Q: A protein surface that mixes oily side chains with acidic and basic ones poses a chemical problem: a binder has to cover the former without stranding the latter away from water. The target here, a phage tail assembly protein from Pseudomonadota, has such a surface.

The target sequence is: MNQTHSQQIIAGHITVQLRQATTFNGVLRDSLTLRAPLVRDIRNAQRLTSDETEREMQLFASLAEVSVAELEGMAWRDYRRLQEAYFRLAADDDTGAGPTAPIAATAG

The starting design, an 88-residue minibinder, is: SEFARELRRMEREYFRLLQELERSEGPPSEEQRREFRRALRRAKRFLRRLERSDDEEARDLRMMAKMLIRHLRRRLFEFFGEREDAAQ

Here is the predicted structure of the unmutated complex.
């Protein structure tokens, strides 16, 4: 039987479980939460650097409200899980809450 | 806008392709290889359309399209051994 994963999209956010706990904002965490990107997030990442890899890290840092230096401290496999979660979040319906949970119901 | 909707459809397709790979019991199939290649070509054409447009929205979406392209290339390399197209 498939395990229930904590990577569900809830109110436009997705939480990534980390296999290797990492310190964010002074606290050791075994998870990290991304919000859906705003236009402002994208523009800020583009303005800060011309390097495509650095732009991705700047975007993720903004979406998770952490620093790039903290992301650089993640295990590689956990960073890849973060990338996959981003694309899952980006692939969600236009409501930003998932196909079965309209925004009005989740904002309630 | 039409650009944002088209990008979302491509991102949705990419996510579905990844899920199919994860559910496969054997090595990735030739059909899956072709699906990823088509997705990559489609994303590259889309980026060129964004780059030709003067719209602020198109400019904002270029980064997301570039991210999708980079990840498609990575998956083609990781799962099928394909190197990046030299005509880049």
């Amino acid at each position: 039987m498939n395990q229930t994963h904590s990577q569900q999209i809830i109110a436009g956010h997705i939480t990534v479980q980390l296999r290797q706990a990492t310190t964010f904002n002074g606290v050791l965490r075994d998870s990290l939460t991304l919000r859906a990107p705003l236009v402002r997030d994208i523009r800020n990442a583009q303005r800060l650097t011309s390097d495509e890899t650095e732009r991705e890290m700047q975007l993720f840092a903004s979406l998770a409200e952490v620093s790039v230096a903290e992301l650089e401290g993640m295990a590689w496999r956990d960073y890849r899980r973060l990338q996959e979660a981003y694309f899952r979040l980006a692939a969600d319906d236009d409501t930003g809450a998932g196909p079965t949970a309209p925004i009005a119901a989740t904002a309630g | 806008s039409e650009f944002a909707r088209e990008l979302r459809r491509m991102e949705r397709e990419y996510f579905r392709l990844l899920q199919e790979l994860e559910r496969s019991e054997g090595p990735p199939s030739e059909e899956q290889r072709r699906e990823f290649r088509r997705a990559l070509r489609r994303a590259k054409r889309f980026l060129r359309r964004l780059e030709r447009s003067d719209d602020e929205e198109a400019r904002d979406l270029r980064m997301m399209a570039k991210m999708l392209i980079r990840h498609l290339r990575r998956r083609l390399f990781e799962f099928f051994g394909e190197r990046e197209d030299a005509a880049q």

How do the two meet?

A: All structures and binding effects here are computed, and none of these binders has been made or measured. The binder's helix 3 lays M63, M64, M67 and L68 against a hydrophobic patch that includes target I42, L59, F60, Y86 and F87, with salt bridges around it. Its helix 1 reaches target F87, R88 and A91. Each variant is compared with the parent sequence, meaning the best design so far.

Q: Hypothetically, would R8V+R12I+D60Q make this binder worse at binding the target or better?

A: Far worse, by prediction. In the parent sequence, R8 grazes target A90 and D93, R12 hydrogen-bonds to the backbone of target A91, and D60 pairs with target R43. The new side chains cannot supply that hydrogen bond or salt bridge, but the variant has no reliable modelled arrangement, and no single change can be blamed.

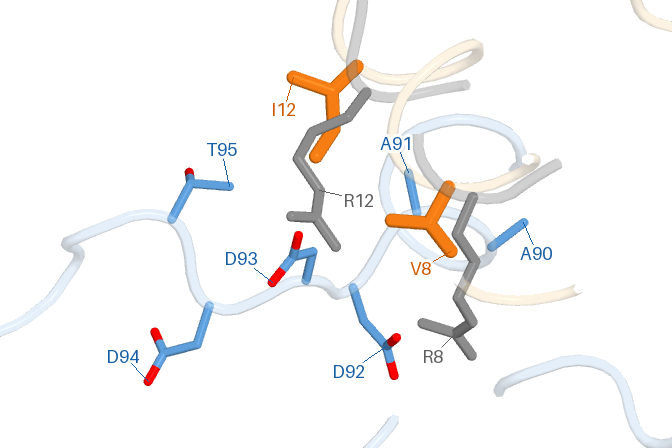
R8V and R12I near target A90 to T95, with old side chains gray, new ones orange and target residues blue. In every panel, a dashed line is a polar contact in that particular model; the description keeps to bonds found in a majority of the models.

Q: Is the R12L variant predicted to be the better binder here?

A: No, predicted worse. Binder R12 both rests on target A91 and hydrogen-bonds to its backbone. Leucine's placement is uncertain, but it is shorter and has no side-chain donor, so lost reach or polarity may explain the decline.

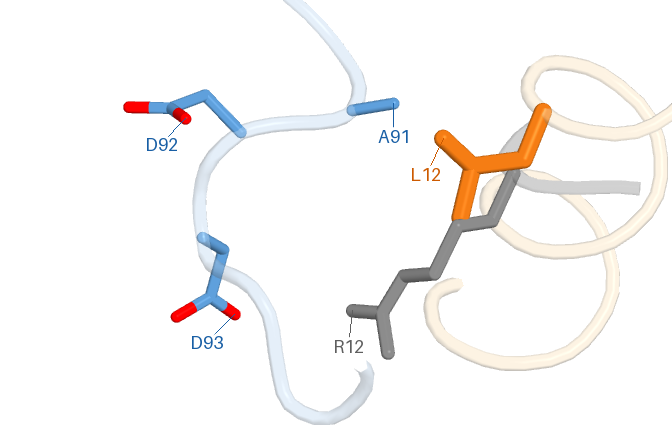
R12L beside target A91, D92 and D93.

Q: If the parent sequence acquires E56Y, which direction would binding move?

A: Probably nowhere; the prediction stays flat. Binder E56 forms a salt bridge with target R43, whereas tyrosine finds no lasting partner. That bridge therefore seems dispensable. With nothing gained, the change is not kept.

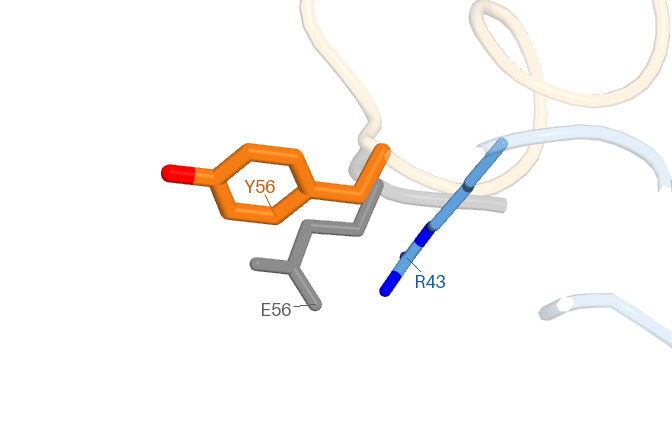
Binder change E56Y beside target R43.

Q: Claim: the M64A+M67L+L68R variant and the parent sequence bind about equally. True or false?

A: False; the variant is predicted to bind far worse. Binder M64 covers target I42, M67 lies against target E56, F60 and Y86, and L68 meets target F87. The new contacts are unresolved. Alanine removes bulk, leucine shortens reach and arginine brings charge to an oily patch, and any of these could contribute.

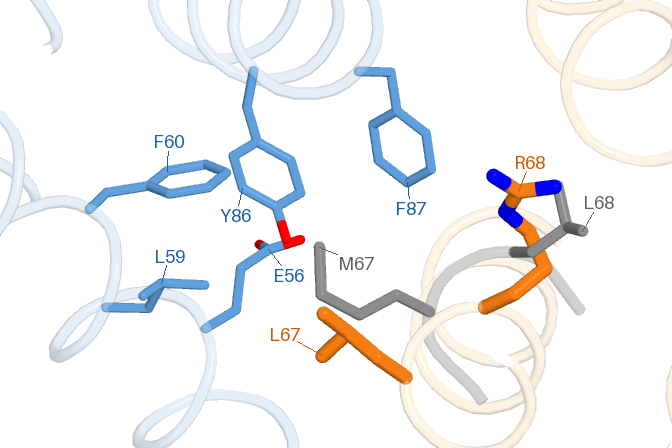
M67L and L68R with target E56, L59, F60, Y86 and F87.

Q: How does D60W+R70S fare against the parent sequence?

A: It fares worse in the prediction. Binder D60 pairs with target R43, and binder R70 with target E56. Neither replacement is charged, so neither salt bridge can survive. That is a plausible cause, although the variant's fit is uncertain and the two effects cannot be separated.

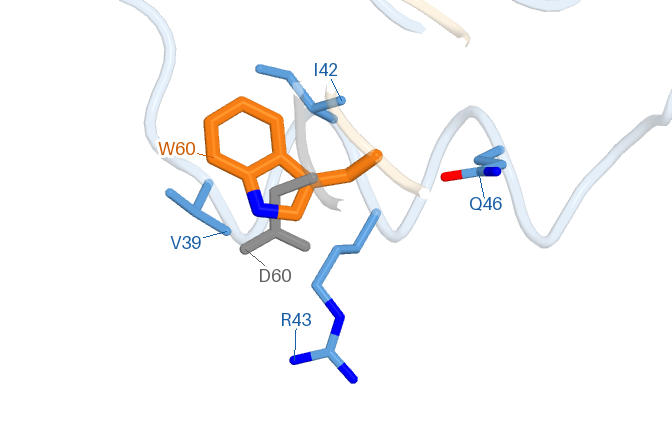
D60W among target V39, I42, R43 and Q46.

Q: Would R8Y make binding worse or better?

A: Worse, as computed. Binder R8 only brushes target A90 and D93, and the tyrosine cannot be placed with confidence, so the contacts explain little. A loose attraction between arginine and the acidic target D93 is one possibility.

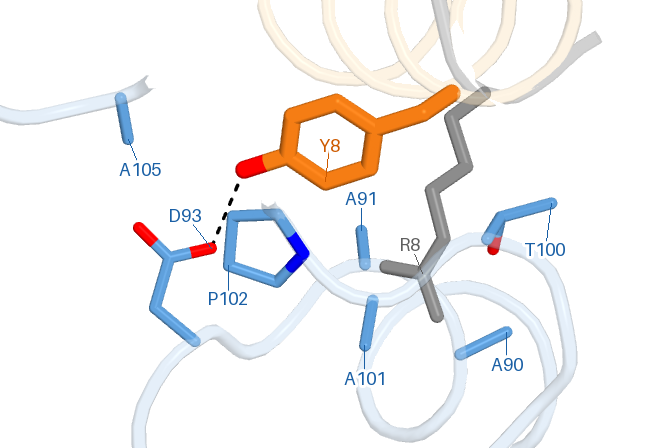
R8Y with nearby target residues including A90, A91 and D93.

Q: Is the D60S variant expected to be the better binder?

A: No, expected to be worse. Binder D60 leans on target R43 and complements its charge. Serine is small and neutral, so although its position is unclear, the result suggests that this salt bridge matters more than the one binder E56 makes with the same arginine.

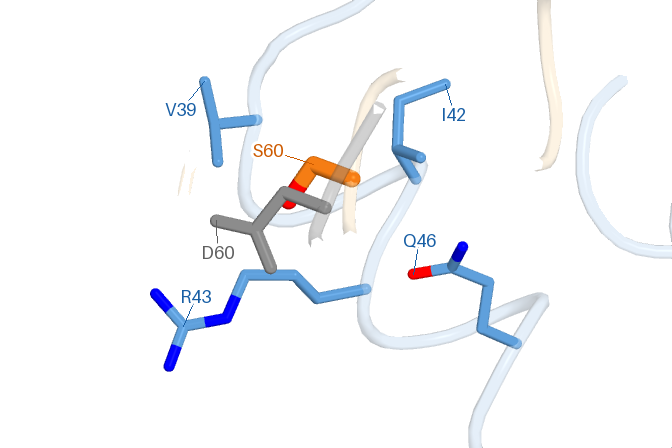
D60S among target V39, I42, R43 and Q46.

Q: Suppose the parent sequence takes on K66P+L68F. Which way does binding go?

A: Downward, the prediction says. Binder K66 forms a salt bridge with target E52, and L68 touches target F87. No dependable structure emerges for this complex. Proline removes the charge and may distort helix 3, while phenylalanine could crowd its neighbours, but the pair does not show which matters.

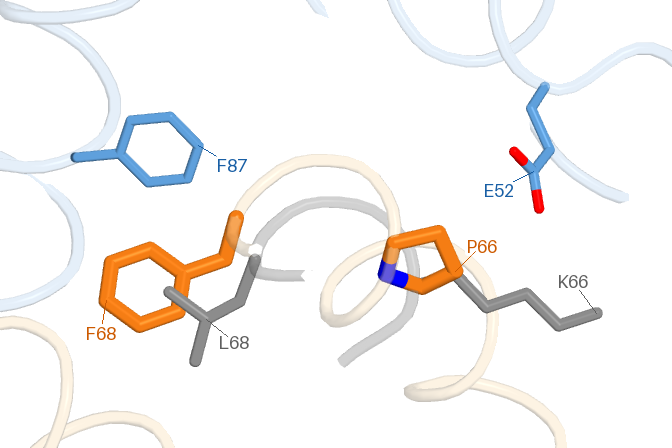
K66P and L68F with target E52 and F87.

Q: True or false: R12M+R59Y+E78Y binds about as well as the parent sequence?

A: False; its computed binding is far worse. In the parent sequence, R12 hydrogen-bonds to target A91, R59 skims target Q46, and E78 pairs with target R80. Where the replacements settle is unknown. Giving up polar links on both helices may be the cost, in line with the R12L result.

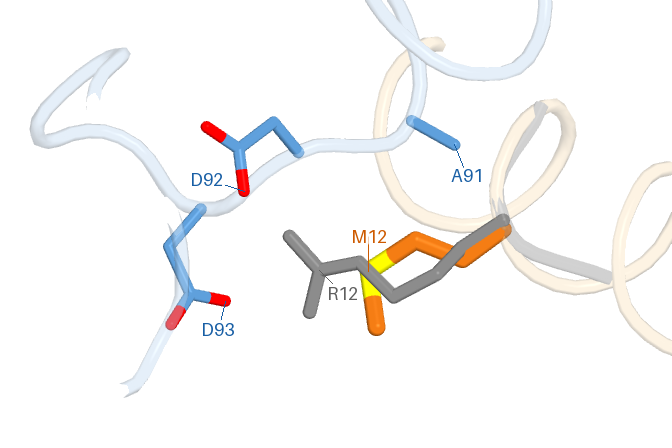
R12M near target A91, D92 and D93, with the variant laid onto the parent sequence's pose.

Q: Briefly, how does M63V compare with the parent sequence?

A: It is predicted to fare worse. Binder M63 nestles among target I42, A45, Q46, R55 and L59. Valine's contacts are uncertain, but a short, branched side chain probably cannot fill a hollow that suits long, flexible methionine. Valine is also less suited to a helix.

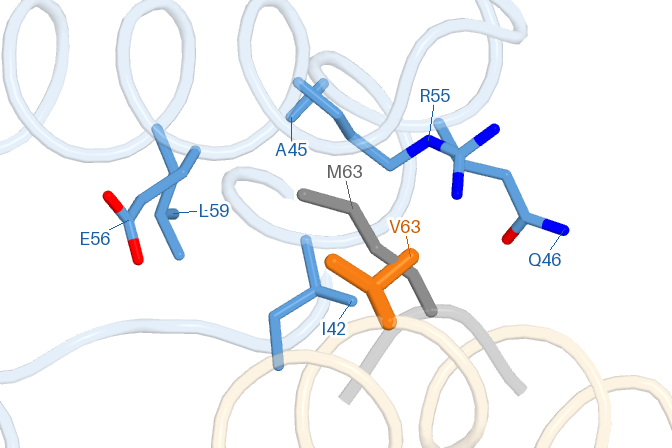
M63V among target I42, A45, Q46, R55, E56 and L59.

Q: Hypothetically, does D60E weaken binding or strengthen it?

A: It weakens predicted binding. Glutamate keeps the charge that binder D60 offers target R43 but adds a carbon, and no trustworthy arrangement results. Since serine also does worse, the position seems to need both the charge and the short length of aspartate.

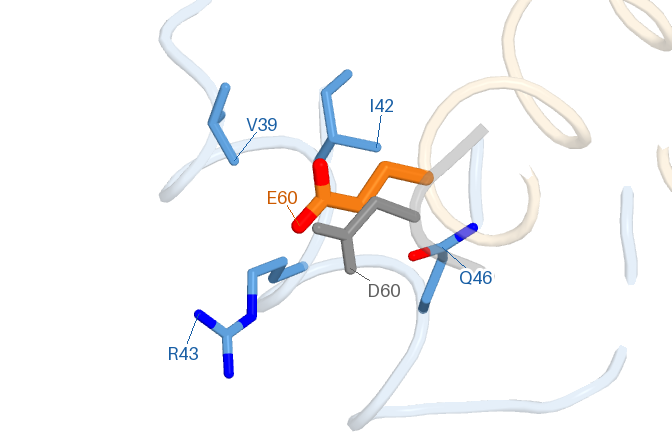
D60E among target V39, I42, R43 and Q46.

Q: Is K66P alone predicted to give the better binder?

A: No, predicted worse, so this change is harmful even without L68F. Binder K66 lies along target E52 and pairs with its charge. Proline's placement is unresolved, but it lacks both that charge and the backbone hydrogen a helix uses for bonding. Either could account for the loss.

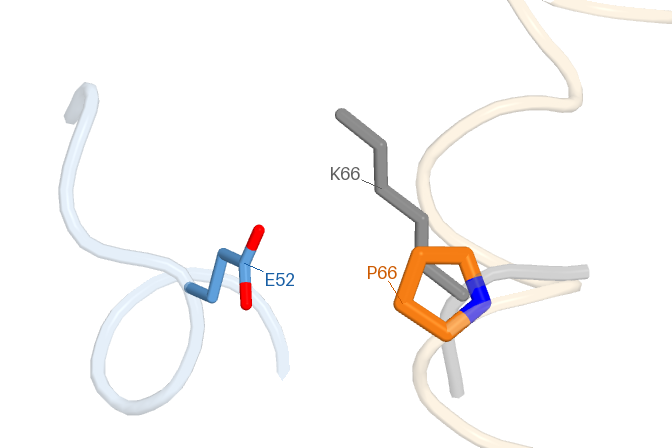
K66P beside target E52.

Q: If the parent sequence acquires F15Y, where does binding move?

A: Upward, most likely, according to the prediction. Binder F15 rests on target R88; tyrosine keeps that contact and also reaches target A91, while binder E11 settles against target F87. Retaining the ring and adding a hydroxyl may seat helix 1 more closely. This variant becomes the parent sequence.

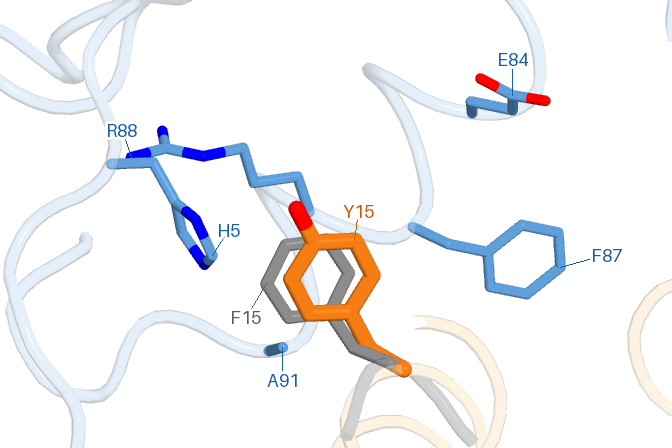
F15Y with target H5, E84, F87, R88 and A91.

Q: Claim: adding E22K leaves binding about the same. True or false?

A: False; the variant is predicted to bind far better. Binder E22 holds a negative charge near target E84, and lysine turns that likely repulsion into a salt bridge. Along helix 1, L18 gains contact with target E84 and Y15 with target F87, and R12 again shows its hydrogen bond to the target A91 backbone. One charge reversal apparently helps the whole helix settle. E22K is carried forward.

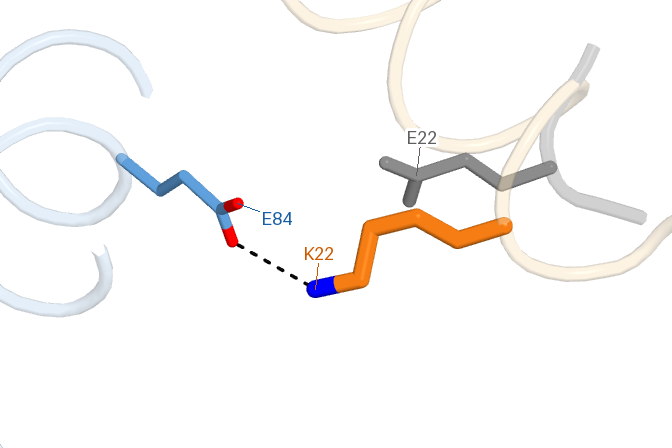
E22K beside target E84.

Q: How does R8I+E56L+L68R fare against this parent sequence?

A: Far worse, as modelled. Binder E56 pairs with target R43, while R8 lightly touches target A90 and D93, and L68 grazes target F87. The variant's contacts cannot be assigned. Both variants containing L68R do very poorly, hinting that charge is unwelcome there, but neither isolates it, and R8 is sensitive too.

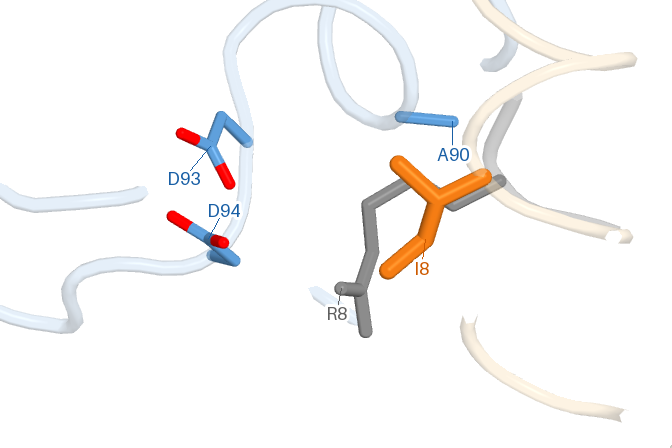
R8I near target A90, D93 and D94, with the variant laid onto the parent sequence's pose.

Q: Would E11L make this a worse binder or a better one?

A: Far worse, by prediction. Binder E11 lies against target F87 and A90, and leucine adds target A91. However, binder R12 loses its packing against A91, and binder Y15 loses its packing against both F87 and A91. Leucine appears to gain its contact at its neighbours' expense.

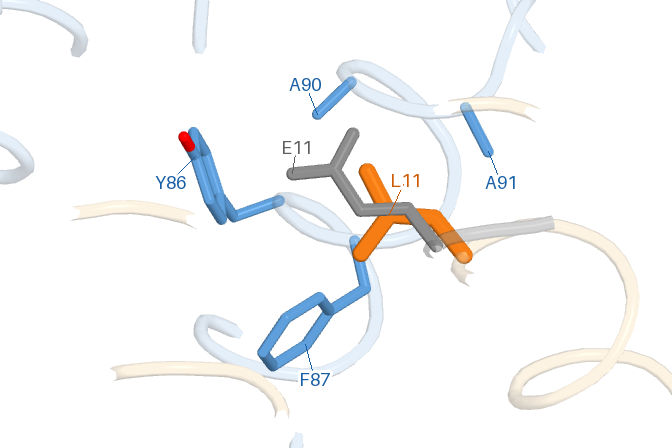
E11L with target Y86, F87, A90 and A91.

Q: Is the E56Q+M64L variant predicted to be the better binder?

A: Yes, predicted better. Binder Q56 only brushes target R43 where glutamate makes a salt bridge, L64 covers target I42 as methionine does, and R12 loses its hydrogen bond to target A91. These contacts do not explain the gain. Leucine may fit with less loss of flexibility, but neither change can take sole credit. Both join the parent sequence.

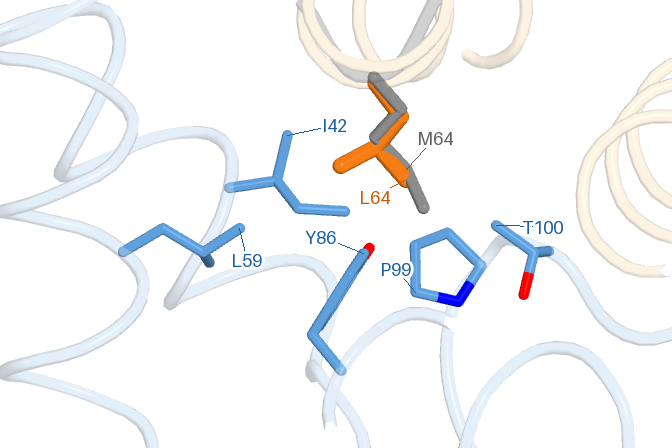
M64L among target I42, L59, Y86, P99 and T100.

Q: With Q19M+L64Y added, which direction would binding move?

A: Sharply downward, the prediction says. Binder Q19 has a faint contact with target E84, and methionine holds none. Binder Y64 keeps leucine's contact with target I42 and adds target Y86 and P99. Touching more need not mean fitting better: the ring may be too bulky, though Q19M could share the blame.

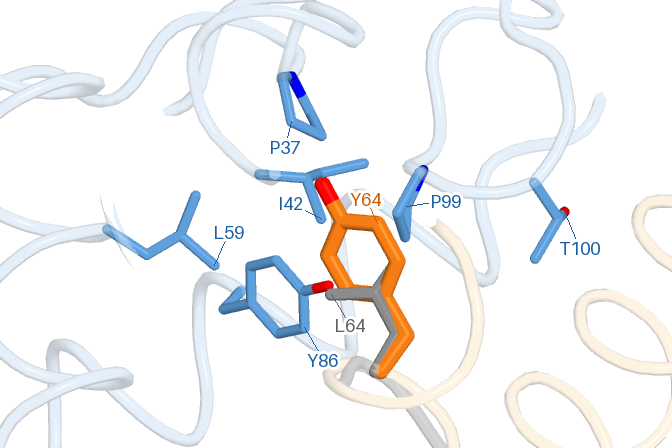
L64Y among target P37, I42, L59, Y86, P99 and T100.

Q: Claim: M10L+E11S+R75I and the parent sequence bind about equally. True or false?

A: False; the variant is predicted to bind better. Binder position 10 has no stable target contact either way. S11 keeps target A90 but leaves target F87, and R75I gives up a salt bridge with target E84 while removing a positive charge near target R80. Binder R8 now rests on target A91 and K22 on target E84, while R74 loses its hydrogen bond to target Q83. Less crowding or less repulsion may help, but the effects are not separated. All three changes are kept.

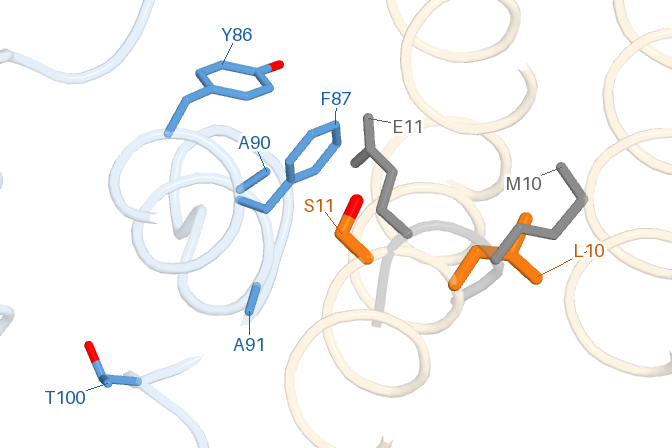
E11S and M10L with target Y86, F87, A90, A91 and T100.

Q: Which design comes out best overall?

A: The one carrying M10L+E11S+F15Y+E22K+E56Q+M64L+R75I. It is predicted to bind far better than the start, and its interface is modelled with confidence.

Its sequence is: SEFARELRRLSREYYRLLQELKRSEGPPSEEQRREFRRALRRAKRFLRRLERSDDQEARDLRMLAKMLIRHLRRILFEFFGEREDAAQ

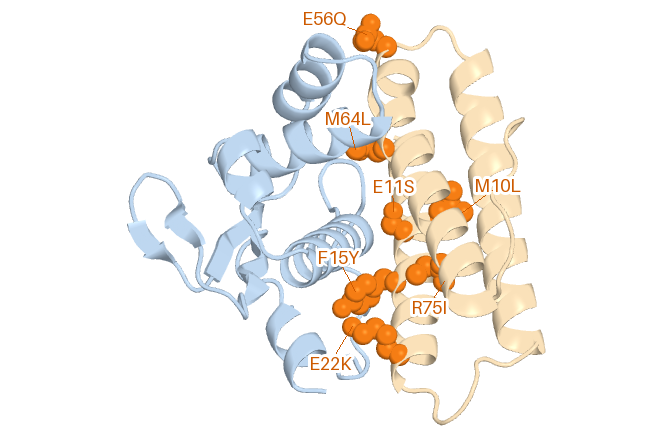
The final complex, with the target pale blue, the binder pale orange and side chains that differ from the start as orange spheres.

Q: What does this target want from a binder?

A: The predictions favor a nonpolar core on binder helix 3: long, flexible M63 in the hollow by target I42 and L59, medium-sized L64 on target I42, and M67 and L68 at the target's aromatic residues. Only M63 is examined by a lone change. Around that core they favor matched charges, above all a lysine at binder position 22 for target E84 and an aspartate at 60 for target R43. Binder K66, R70 and E78 keep their pairings with target E52, E56 and R80, and binder H71 hydrogen-bonds to target E56.

On helix 1, they favor arginines at 8 and 12 and tyrosine at 15, and they accept a small serine at 11. They disfavor an acid at binder position 22, leucine at 11, valine at 63 and proline at 66. With less certainty, because the evidence comes from combined changes, they also argue against alanine or tyrosine at 64 and arginine at 68.